# Reworking a minibinder against acyl carrier protein

The target is acyl carrier protein from Bacillariophyta, the diatoms.

Target sequence: MNKIFNEIRTILHEKFSFHYDQIEPETKFELELGTDSLEMLELLTEFEQAFDIEISQDDIDKIIKEGKVLTIQDVIDYIKEKKVFKIN

Starting binder sequence: MTEEERRALRYREVWRRHLAKLSAENEGRIKELRERYQALKALVAALPPGSGERLAAERERDKVRDERLAVIVGLRARIKRETEREAAQ

Backbone model:
Amino acid sequence: MNKIFNEIRTILHEKFSFHYDQIEPETKFELELGTDSLEMLELLTEFEQAFDIEISQDDIDKIIKEGKVLTIQDVIDYIKEKKVFKIN
Amino acid sequence: MTEEERRALRYREVWRRHLAKLSAENEGRIKELRERYQALKALVAALPPGSGERLAAERERDKVRDERLAVIVGLRARIKRETEREAAQ
């Protein structure tokens, strides 16, 4: 069960008004959801709160710069990496 | 656990508290700006391309976008400052 994906989908739907059916792990933020750099910064800040992680400004800058091809799965993988470091 | 790992864990715990507090303090303003931005995006999409009304709506949308950016960037900068100050104690 992918709890991280479901929480991301809930945030995208509830806070940013995306439809549930357009949200899949392979969905690209910029190309398919149309998020701009402001929306990405806001989303990442929401994810910090939801997943109890800190996303460095350097990582935020990389994510925003390369957002065209960034997928939801890429963000899931990033969040998993940060949570594993925190747990260990 | 190494000293470095212990410091990183404490930094994240402090970050978490400041993020929650400062986000709650700014929640209403952020929500209002998000809603205004979405409404202006919808207005722009409904107006004829090149019309004076659409151009005016686009300028207003961009002003609201800049304000949203300033709020969020400022929030994150303050979280960073407060976290670094507390974590250094």

Every structure and every binding result described here is computed; none has been measured.

## Leucine 9 to methionine, with valine 73 to isoleucine

In the starting design, the binder's Leu9 on helix 1 has no lasting contact with the target, and Val73 on helix 2 only grazes the target's Leu41. Do these two substitutions together favour or disfavour predicted binding?

They disfavour it, so the starting design remains the best design so far. The model no longer places either new side chain reliably at the interface. The old contacts are too slight to explain the loss, and the pair cannot be separated.

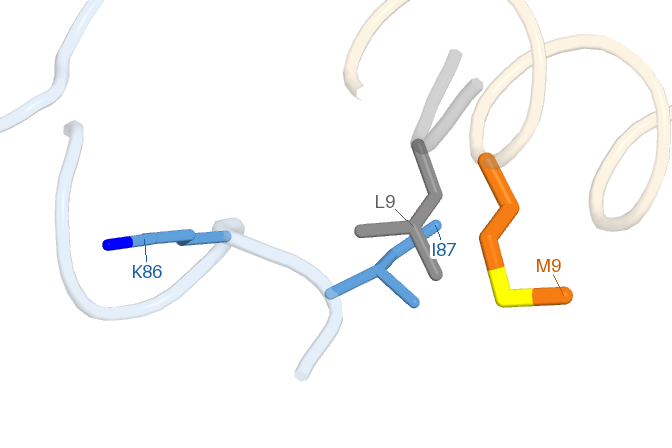
Leucine 9 to methionine, with the target's Lys86 and Ile87; the old side chain is gray, the new one orange and the target's residues blue. Only one of the repeated predictions is pictured each time, with dashes for its possible hydrogen bonds; the text counts only contacts that most of the models share.

## Tryptophan 15 to arginine

Trp15 sits on helix 1 of the binder, its ring resting against the target's Glu48 and Glu54. Is the target predicted to be bound less tightly after this substitution?

No, more tightly, and Arg15 is carried forward. It forms salt bridges with Glu48 and Glu54 and hydrogen-bonds to the backbone of the target's Ile53. Elsewhere, the binder's Tyr37 and Lys41 lose polar contacts with the target's Asp36 and Glu39. A positive charge probably suits this acidic patch better than a neutral ring does.

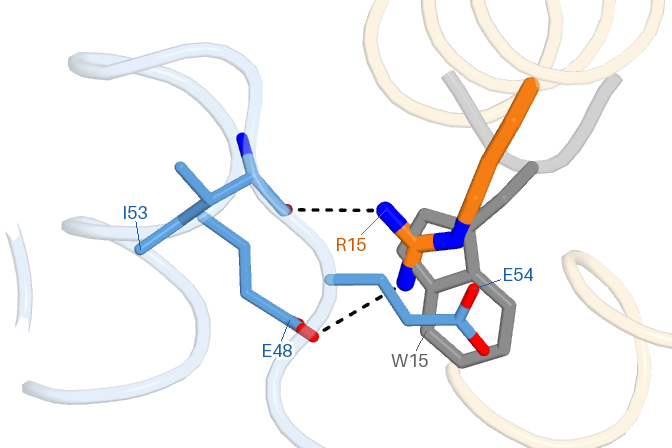
Tryptophan 15 to arginine, with the target's Glu48, Ile53 and Glu54.

## Leucine 69 to phenylalanine, with arginine 76 to lysine

Both residues are on helix 2. Leu69 packs against the target's Leu38. Arg76 lies along Leu41, hydrogen-bonds to Thr45 and to the backbone of Ile55, and forms a salt bridge with Glu48. With both replaced, does the binder attach better than before, according to the prediction?

No, far less well, and the best design so far stands. The model finds no dependable placement for the altered binder. Lysine keeps the charge but has fewer ways to hydrogen-bond than arginine, which may matter here; the larger ring at 69 could equally be at fault.

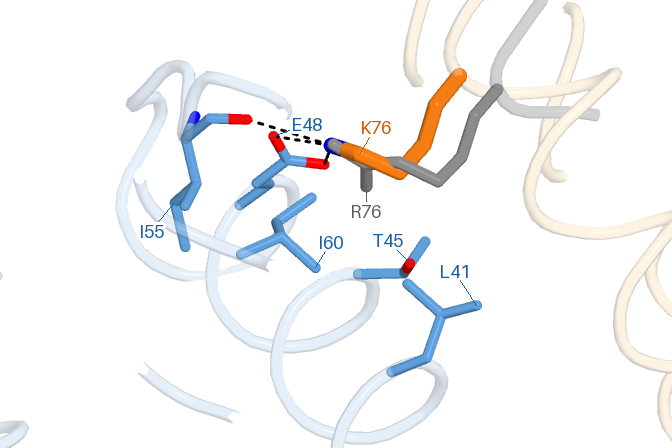
Arginine 76 to lysine, with the target's Leu41, Thr45, Glu48, Ile55 and Ile60.

## Arginine 12 to glutamate

On helix 1, Arg12 forms a salt bridge with the target's Asp52 and lies against its Lys86. Is the glutamate variant predicted to be better, worse or the same as the best design so far?

Worse, so Arg12 stays. Glu12 keeps only a glancing touch on Lys86, and the bridge to Asp52 is gone. The likely reason is charge: glutamate and Asp52 are both negative.

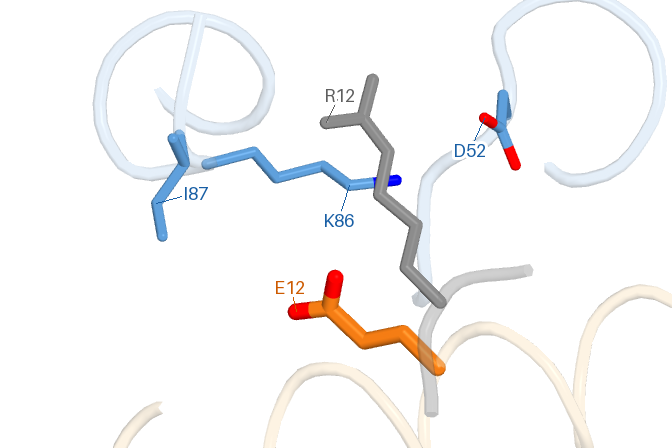
Arginine 12 to glutamate, with the target's Asp52, Lys86 and Ile87.

## Isoleucine 72 to phenylalanine, with leucine 75 to asparagine

Ile72, on helix 2, packs against the target's Leu41 and Glu42. Its near neighbour Leu75 has no settled contact with the target. Does this pair favour or disfavour predicted binding?

It strongly disfavours it, and neither substitution is kept. The model loses confidence in how the binder sits. The contacts alone don't say which change is responsible.

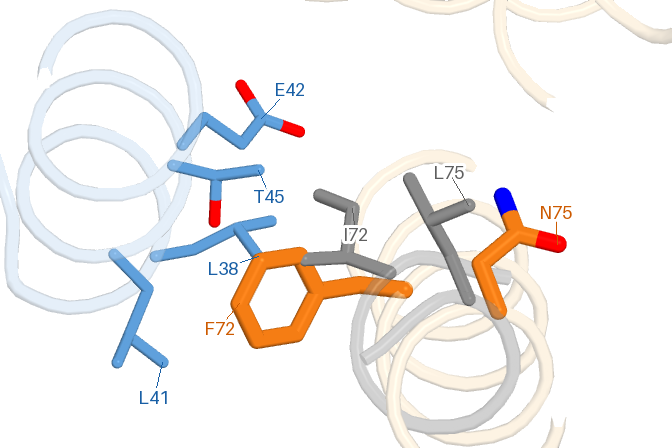
Isoleucine 72 to phenylalanine and leucine 75 to asparagine, with the target's Leu38, Leu41, Glu42 and Thr45.

## Valine 73 to alanine

Val73 still just grazes the target's Leu41. If it is trimmed to alanine, is the target expected to be bound less tightly?

Yes, less tightly, so valine remains. Ala73 has no lasting contact. Around it, the binder's Tyr37 and Gln38 gain hydrogen bonds to the target's Asp36 and Glu39, while Arg65 loses its salt bridge with Asp36. The smaller side chain may leave a little greasy contact unfilled, though the mixed changes nearby explain little.

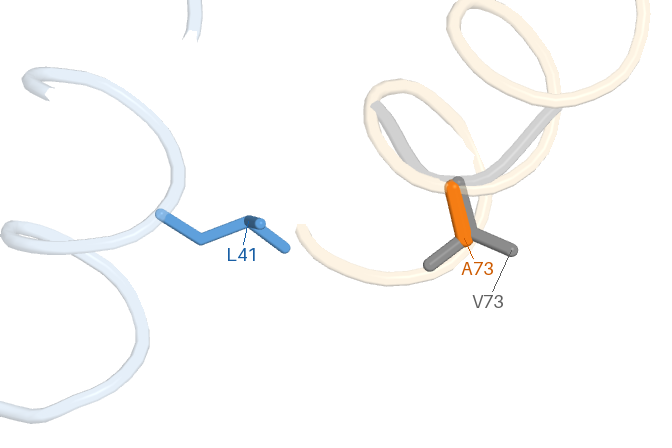
Valine 73 to alanine, with the target's Leu41.

## Arginine 15 to lysine, with leucine 19 to isoleucine

Arg15 now holds the target's Glu48 and Glu54 and the backbone of Ile53. One turn along helix 1, Leu19 packs on the target's Glu48 and Gln49. With both substituted, does the computed binder attach better than before?

No, much less well, and both originals stay. No trustworthy arrangement of the new side chains emerges. Since lysine preserves the positive charge, charge alone seems not to be enough, but the change at 19 clouds that reading.

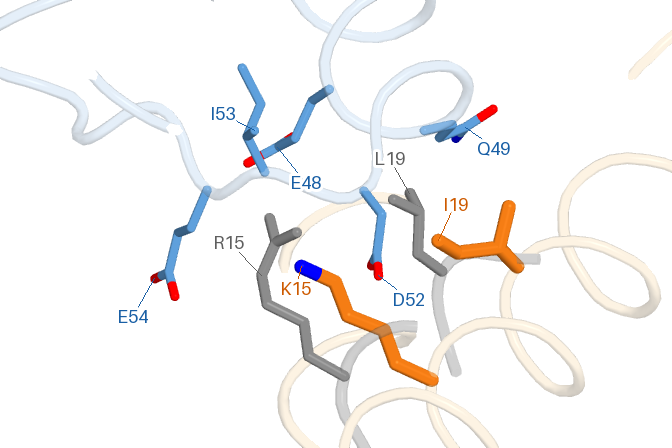
Arginine 15 to lysine and leucine 19 to isoleucine, with the target's Glu48, Gln49, Asp52, Ile53 and Glu54.

## Arginine 16 to phenylalanine, with arginine 76 to threonine

In the current model, Arg16 on helix 1 makes only marginal contact with the target's Asp52. Arg76 still has its full set of contacts with Leu41, Thr45, Glu48 and Ile55. Is this double variant predicted to be better, worse or the same as the best design so far?

Far worse, and it is set aside. The predicted placement becomes unreliable. Two positive charges vanish beside an acidic surface, a plausible cause, but the trial cannot divide the blame.

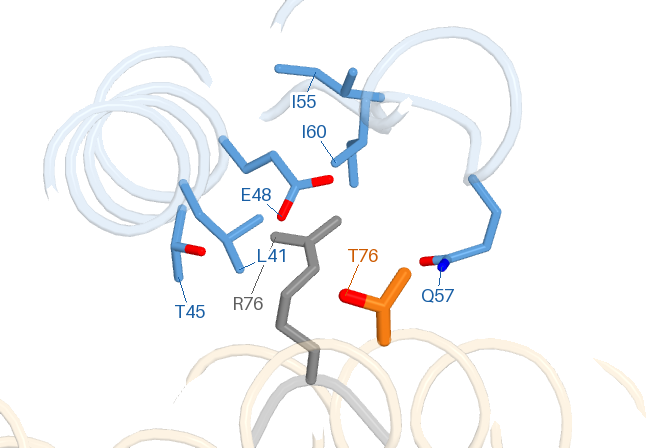
Arginine 76 to threonine, with the target's Leu41, Thr45, Glu48, Ile55, Gln57 and Ile60.

## Leucine 75 to asparagine

Here the helix 2 substitution at 75 is tried alone; Leu75 has no settled contact with the target. Does it favour or disfavour predicted binding?

It strongly disfavours it, and leucine stays. Again the model cannot settle on a placement. Target contacts don't explain this; perhaps the greasy leucine supports the binder's own structure, where polar asparagine would fit poorly.

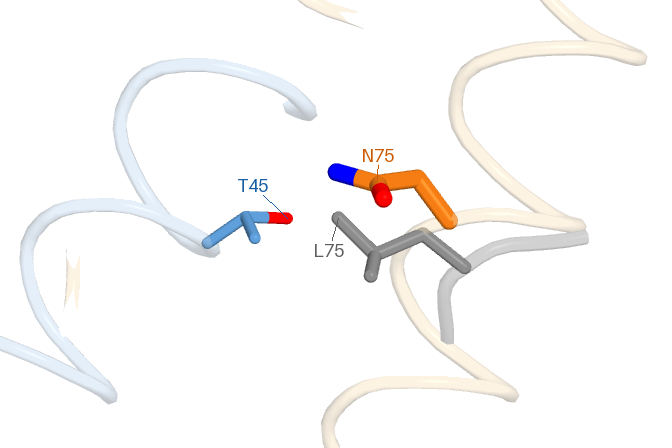
Leucine 75 to asparagine, with the target's Thr45.

## Glutamine 38 to arginine, with arginine 65 to lysine

Gln38, on helix 1, just brushes the target's Glu39. Arg65, on helix 2, forms a salt bridge with Asp36 and packs on Leu38. Will the target be bound less tightly, by prediction, once both change?

No, far more tightly, and both substitutions are carried forward. Arg38 forms a salt bridge with Glu39 and hydrogen-bonds to the backbone of Phe16, while Lys65 merely skims Leu38. The binder's Ile30, Arg34 and Arg68 also gain contacts, with Glu42, Glu39 and Asp36 respectively. The new charge opposite Glu39 probably helps, though the pair was not tested apart.

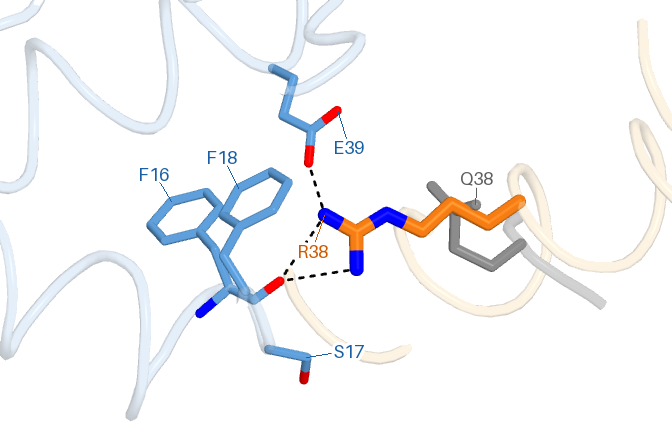
Glutamine 38 to arginine, with the target's Phe16, Ser17, Phe18 and Glu39.

## Leucine 19 to valine

Leu19 packs on the target's Glu48 and Gln49 from helix 1. Could the shorter valine make the binder attach better in the prediction?

No, it attaches far less well, and leucine stays. Val19 reaches only Gln49. The binder's Tyr11 and Tyr37 pick up contacts, but those just gained by Ile30, Arg34 and Arg68 disappear. Valine is probably too small to cover the same surface.

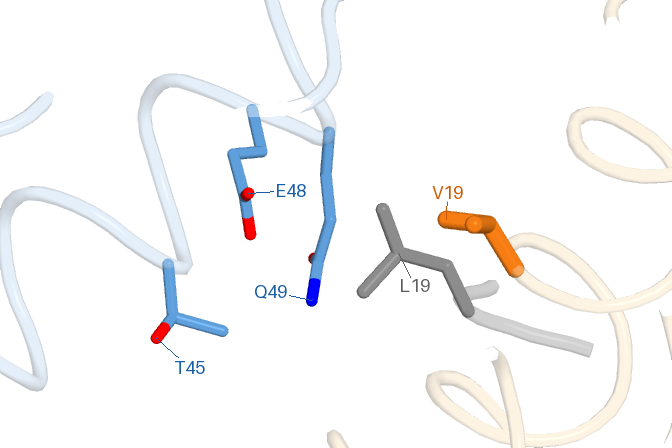
Leucine 19 to valine, with the target's Thr45, Glu48 and Gln49.

## Arginine 16 to glutamate

In the best design so far, Arg16 packs on the target's Asp52 and forms a salt bridge with it. Is the glutamate variant predicted to be better, worse or the same?

Far worse, so arginine remains. The model offers no reliable position for Glu16. Placing a negative charge near Asp52 likely swaps attraction for repulsion.

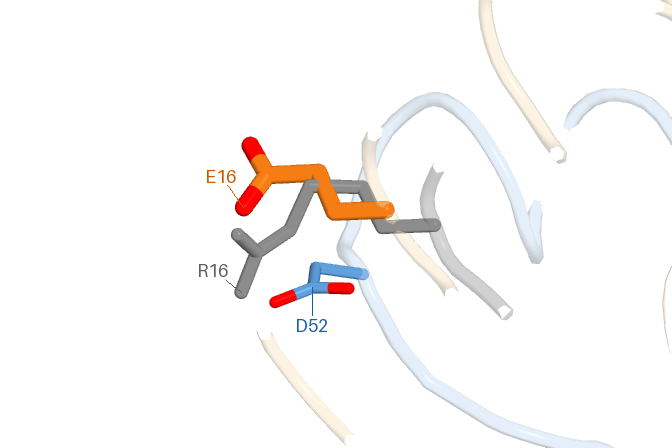
Arginine 16 to glutamate, with the target's Asp52.

## Arginine 12 to lysine, with isoleucine 30 to valine

Both positions are on helix 1: Arg12 forms a salt bridge with the target's Asp52, and Ile30 packs on Glu42. Do these two conservative substitutions favour or disfavour predicted binding?

They strongly disfavour it, and neither is kept. Lys12 still rests on Asp52 but without the salt bridge, and Val30 still packs on Glu42. The lost bridge may contribute, yet such modest changes hardly account for so large a drop.

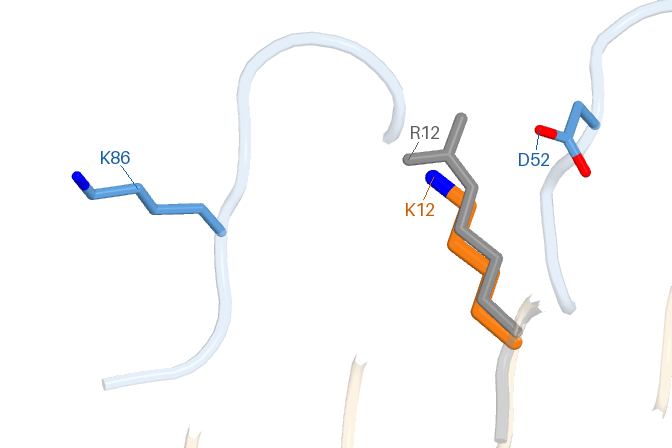
Arginine 12 to lysine, with the target's Asp52 and Lys86.

## Leucine 69 to methionine, with arginine 76 to valine

On helix 2, Leu69 packs on the target's Leu38, and Arg76 joins Leu41, Thr45, Glu48 and the backbone of Ile55. Is the target predicted to be bound less tightly after this pair?

Yes, far less tightly, and both originals stay. Met69 still covers Leu38, but Val76 keeps only the contact with Leu41. Valine cannot form arginine's salt bridge or side-chain hydrogen bonds, a likely cause, though Met69 is not cleared. The binder's Arg12 also loses its bridge to Asp52.

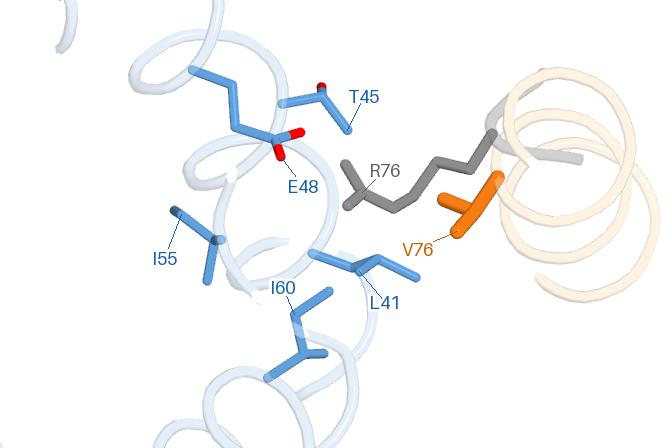
Arginine 76 to valine, with the target's Leu41, Thr45, Glu48, Ile55 and Ile60.

## Arginine 15 to tyrosine

Arg15 bridges the target's Glu48 and Glu54 from helix 1. Does a tyrosine there make the modelled binder attach better than before?

No, far less well, and arginine stays. Tyr15 packs on both glutamates and hydrogen-bonds to Glu48, so contact persists. What it lacks is a positive charge, probably the key loss between two acids.

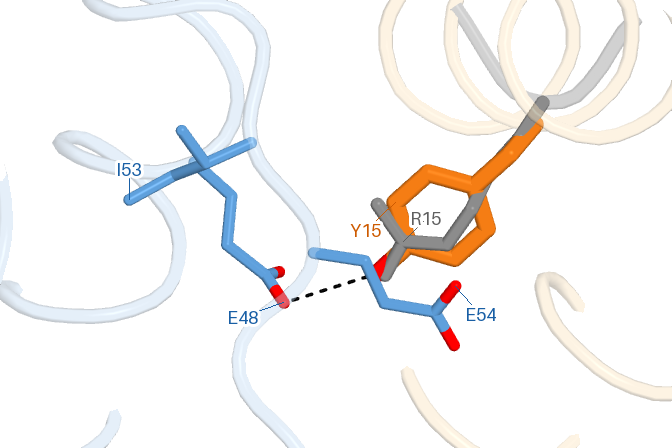
Arginine 15 to tyrosine, with the target's Glu48, Ile53 and Glu54.

## Arginine 68 to tyrosine

Arg68, on helix 2, forms salt bridges with the target's Asp36 and Glu42 and packs on Leu38. Is the tyrosine variant predicted to be better, worse or the same as the best design so far?

Better, and Tyr68 is carried forward. It packs on Leu38 and Glu42 and hydrogen-bonds to Glu42. The binder's Tyr37 gains a hydrogen bond to Asp36, and Arg34 shifts from Glu39 towards Lys15, a like charge. An aromatic ring with a polar end may suit this spot, where greasy Leu38 lies near acidic Glu42.

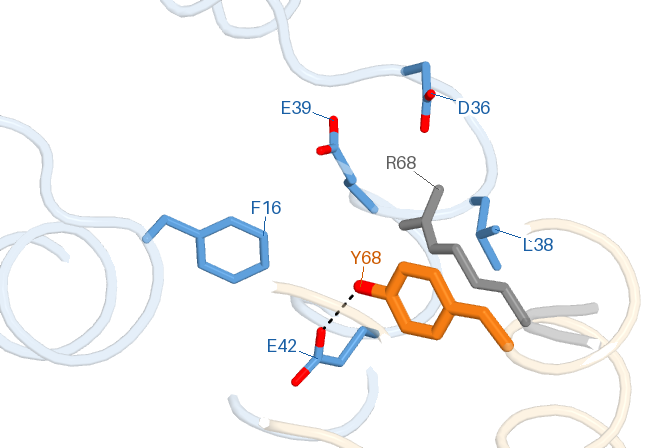
Arginine 68 to tyrosine, with the target's Phe16, Asp36, Leu38, Glu39 and Glu42.

## Leucine 19 to phenylalanine, with serine 23 to alanine

Leu19 packs on the target's Glu48 and Gln49; Ser23, further along helix 1, lightly touches Gln49. Does this pair favour or disfavour predicted binding?

It does neither to any clear degree, so the best design so far is unchanged. Phe19 extends its packing to Thr45, and Ala23 touches Gln49 as lightly as before. Tyr11 gains a hydrogen bond to the target's Glu54 while Arg76 loses its packing on Leu41, which may roughly cancel out.

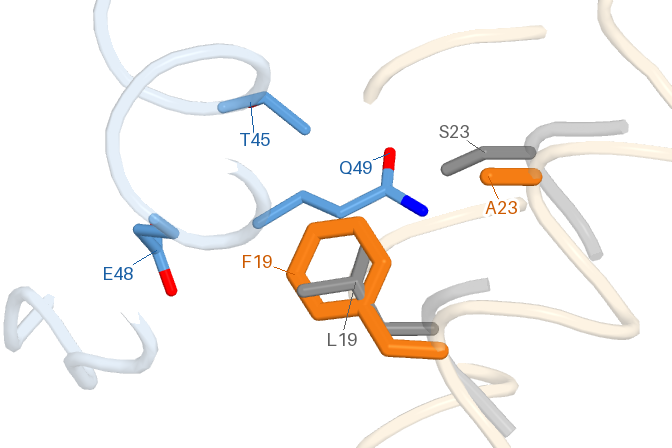
Leucine 19 to phenylalanine and serine 23 to alanine, with the target's Thr45, Glu48 and Gln49.

## The overall best design

The best design overall is the one reached with tyrosine 68. It also carries arginine 15, arginine 38 and lysine 65, and its predicted binding is far better than the starting design's.

Final binder sequence: MTEEERRALRYREVRRRHLAKLSAENEGRIKELRERYRALKALVAALPPGSGERLAAERERDKVKDEYLAVIVGLRARIKRETEREAAQ

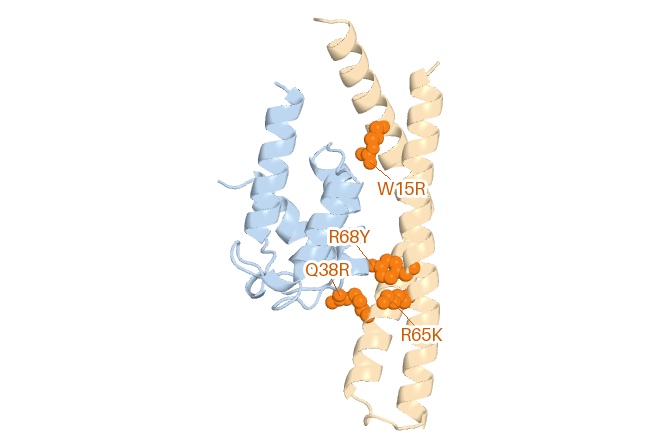
The whole final complex, with the target pale blue, the binder pale orange, and the side chains that differ from the start shown as orange spheres.

## What this target wants from a binder

The predictions favor a binder that meets the target's acidic surface with well-placed positive charge. On helix 1, position 15 wants arginine between Glu48 and Glu54: tryptophan and tyrosine both fare worse there. Positions 12 and 16 face Asp52 and want a positive side chain, and glutamate is to be avoided at either. Arginine 38, facing Glu39 and the backbone of Phe16, looks valuable, though it arrived together with lysine 65.

On helix 2, arginine 76 is probably worth keeping for its many contacts. Lysine, threonine and valine all accompany large losses there, but always alongside a second substitution.

Between the charges, the predictions favor greasy side chains of adequate size. Position 19 wants leucine rather than valine, and phenylalanine seems tolerable. Position 68 favors tyrosine over arginine, against Leu38 and Glu42. Leucine 69 and isoleucine 72 pack on the target's Leu38 and Leu41, but their replacements were never tested alone. Finally, leucine 75 deserves protection despite having no steady contact with the target: a residue can matter to predicted binding without touching the partner.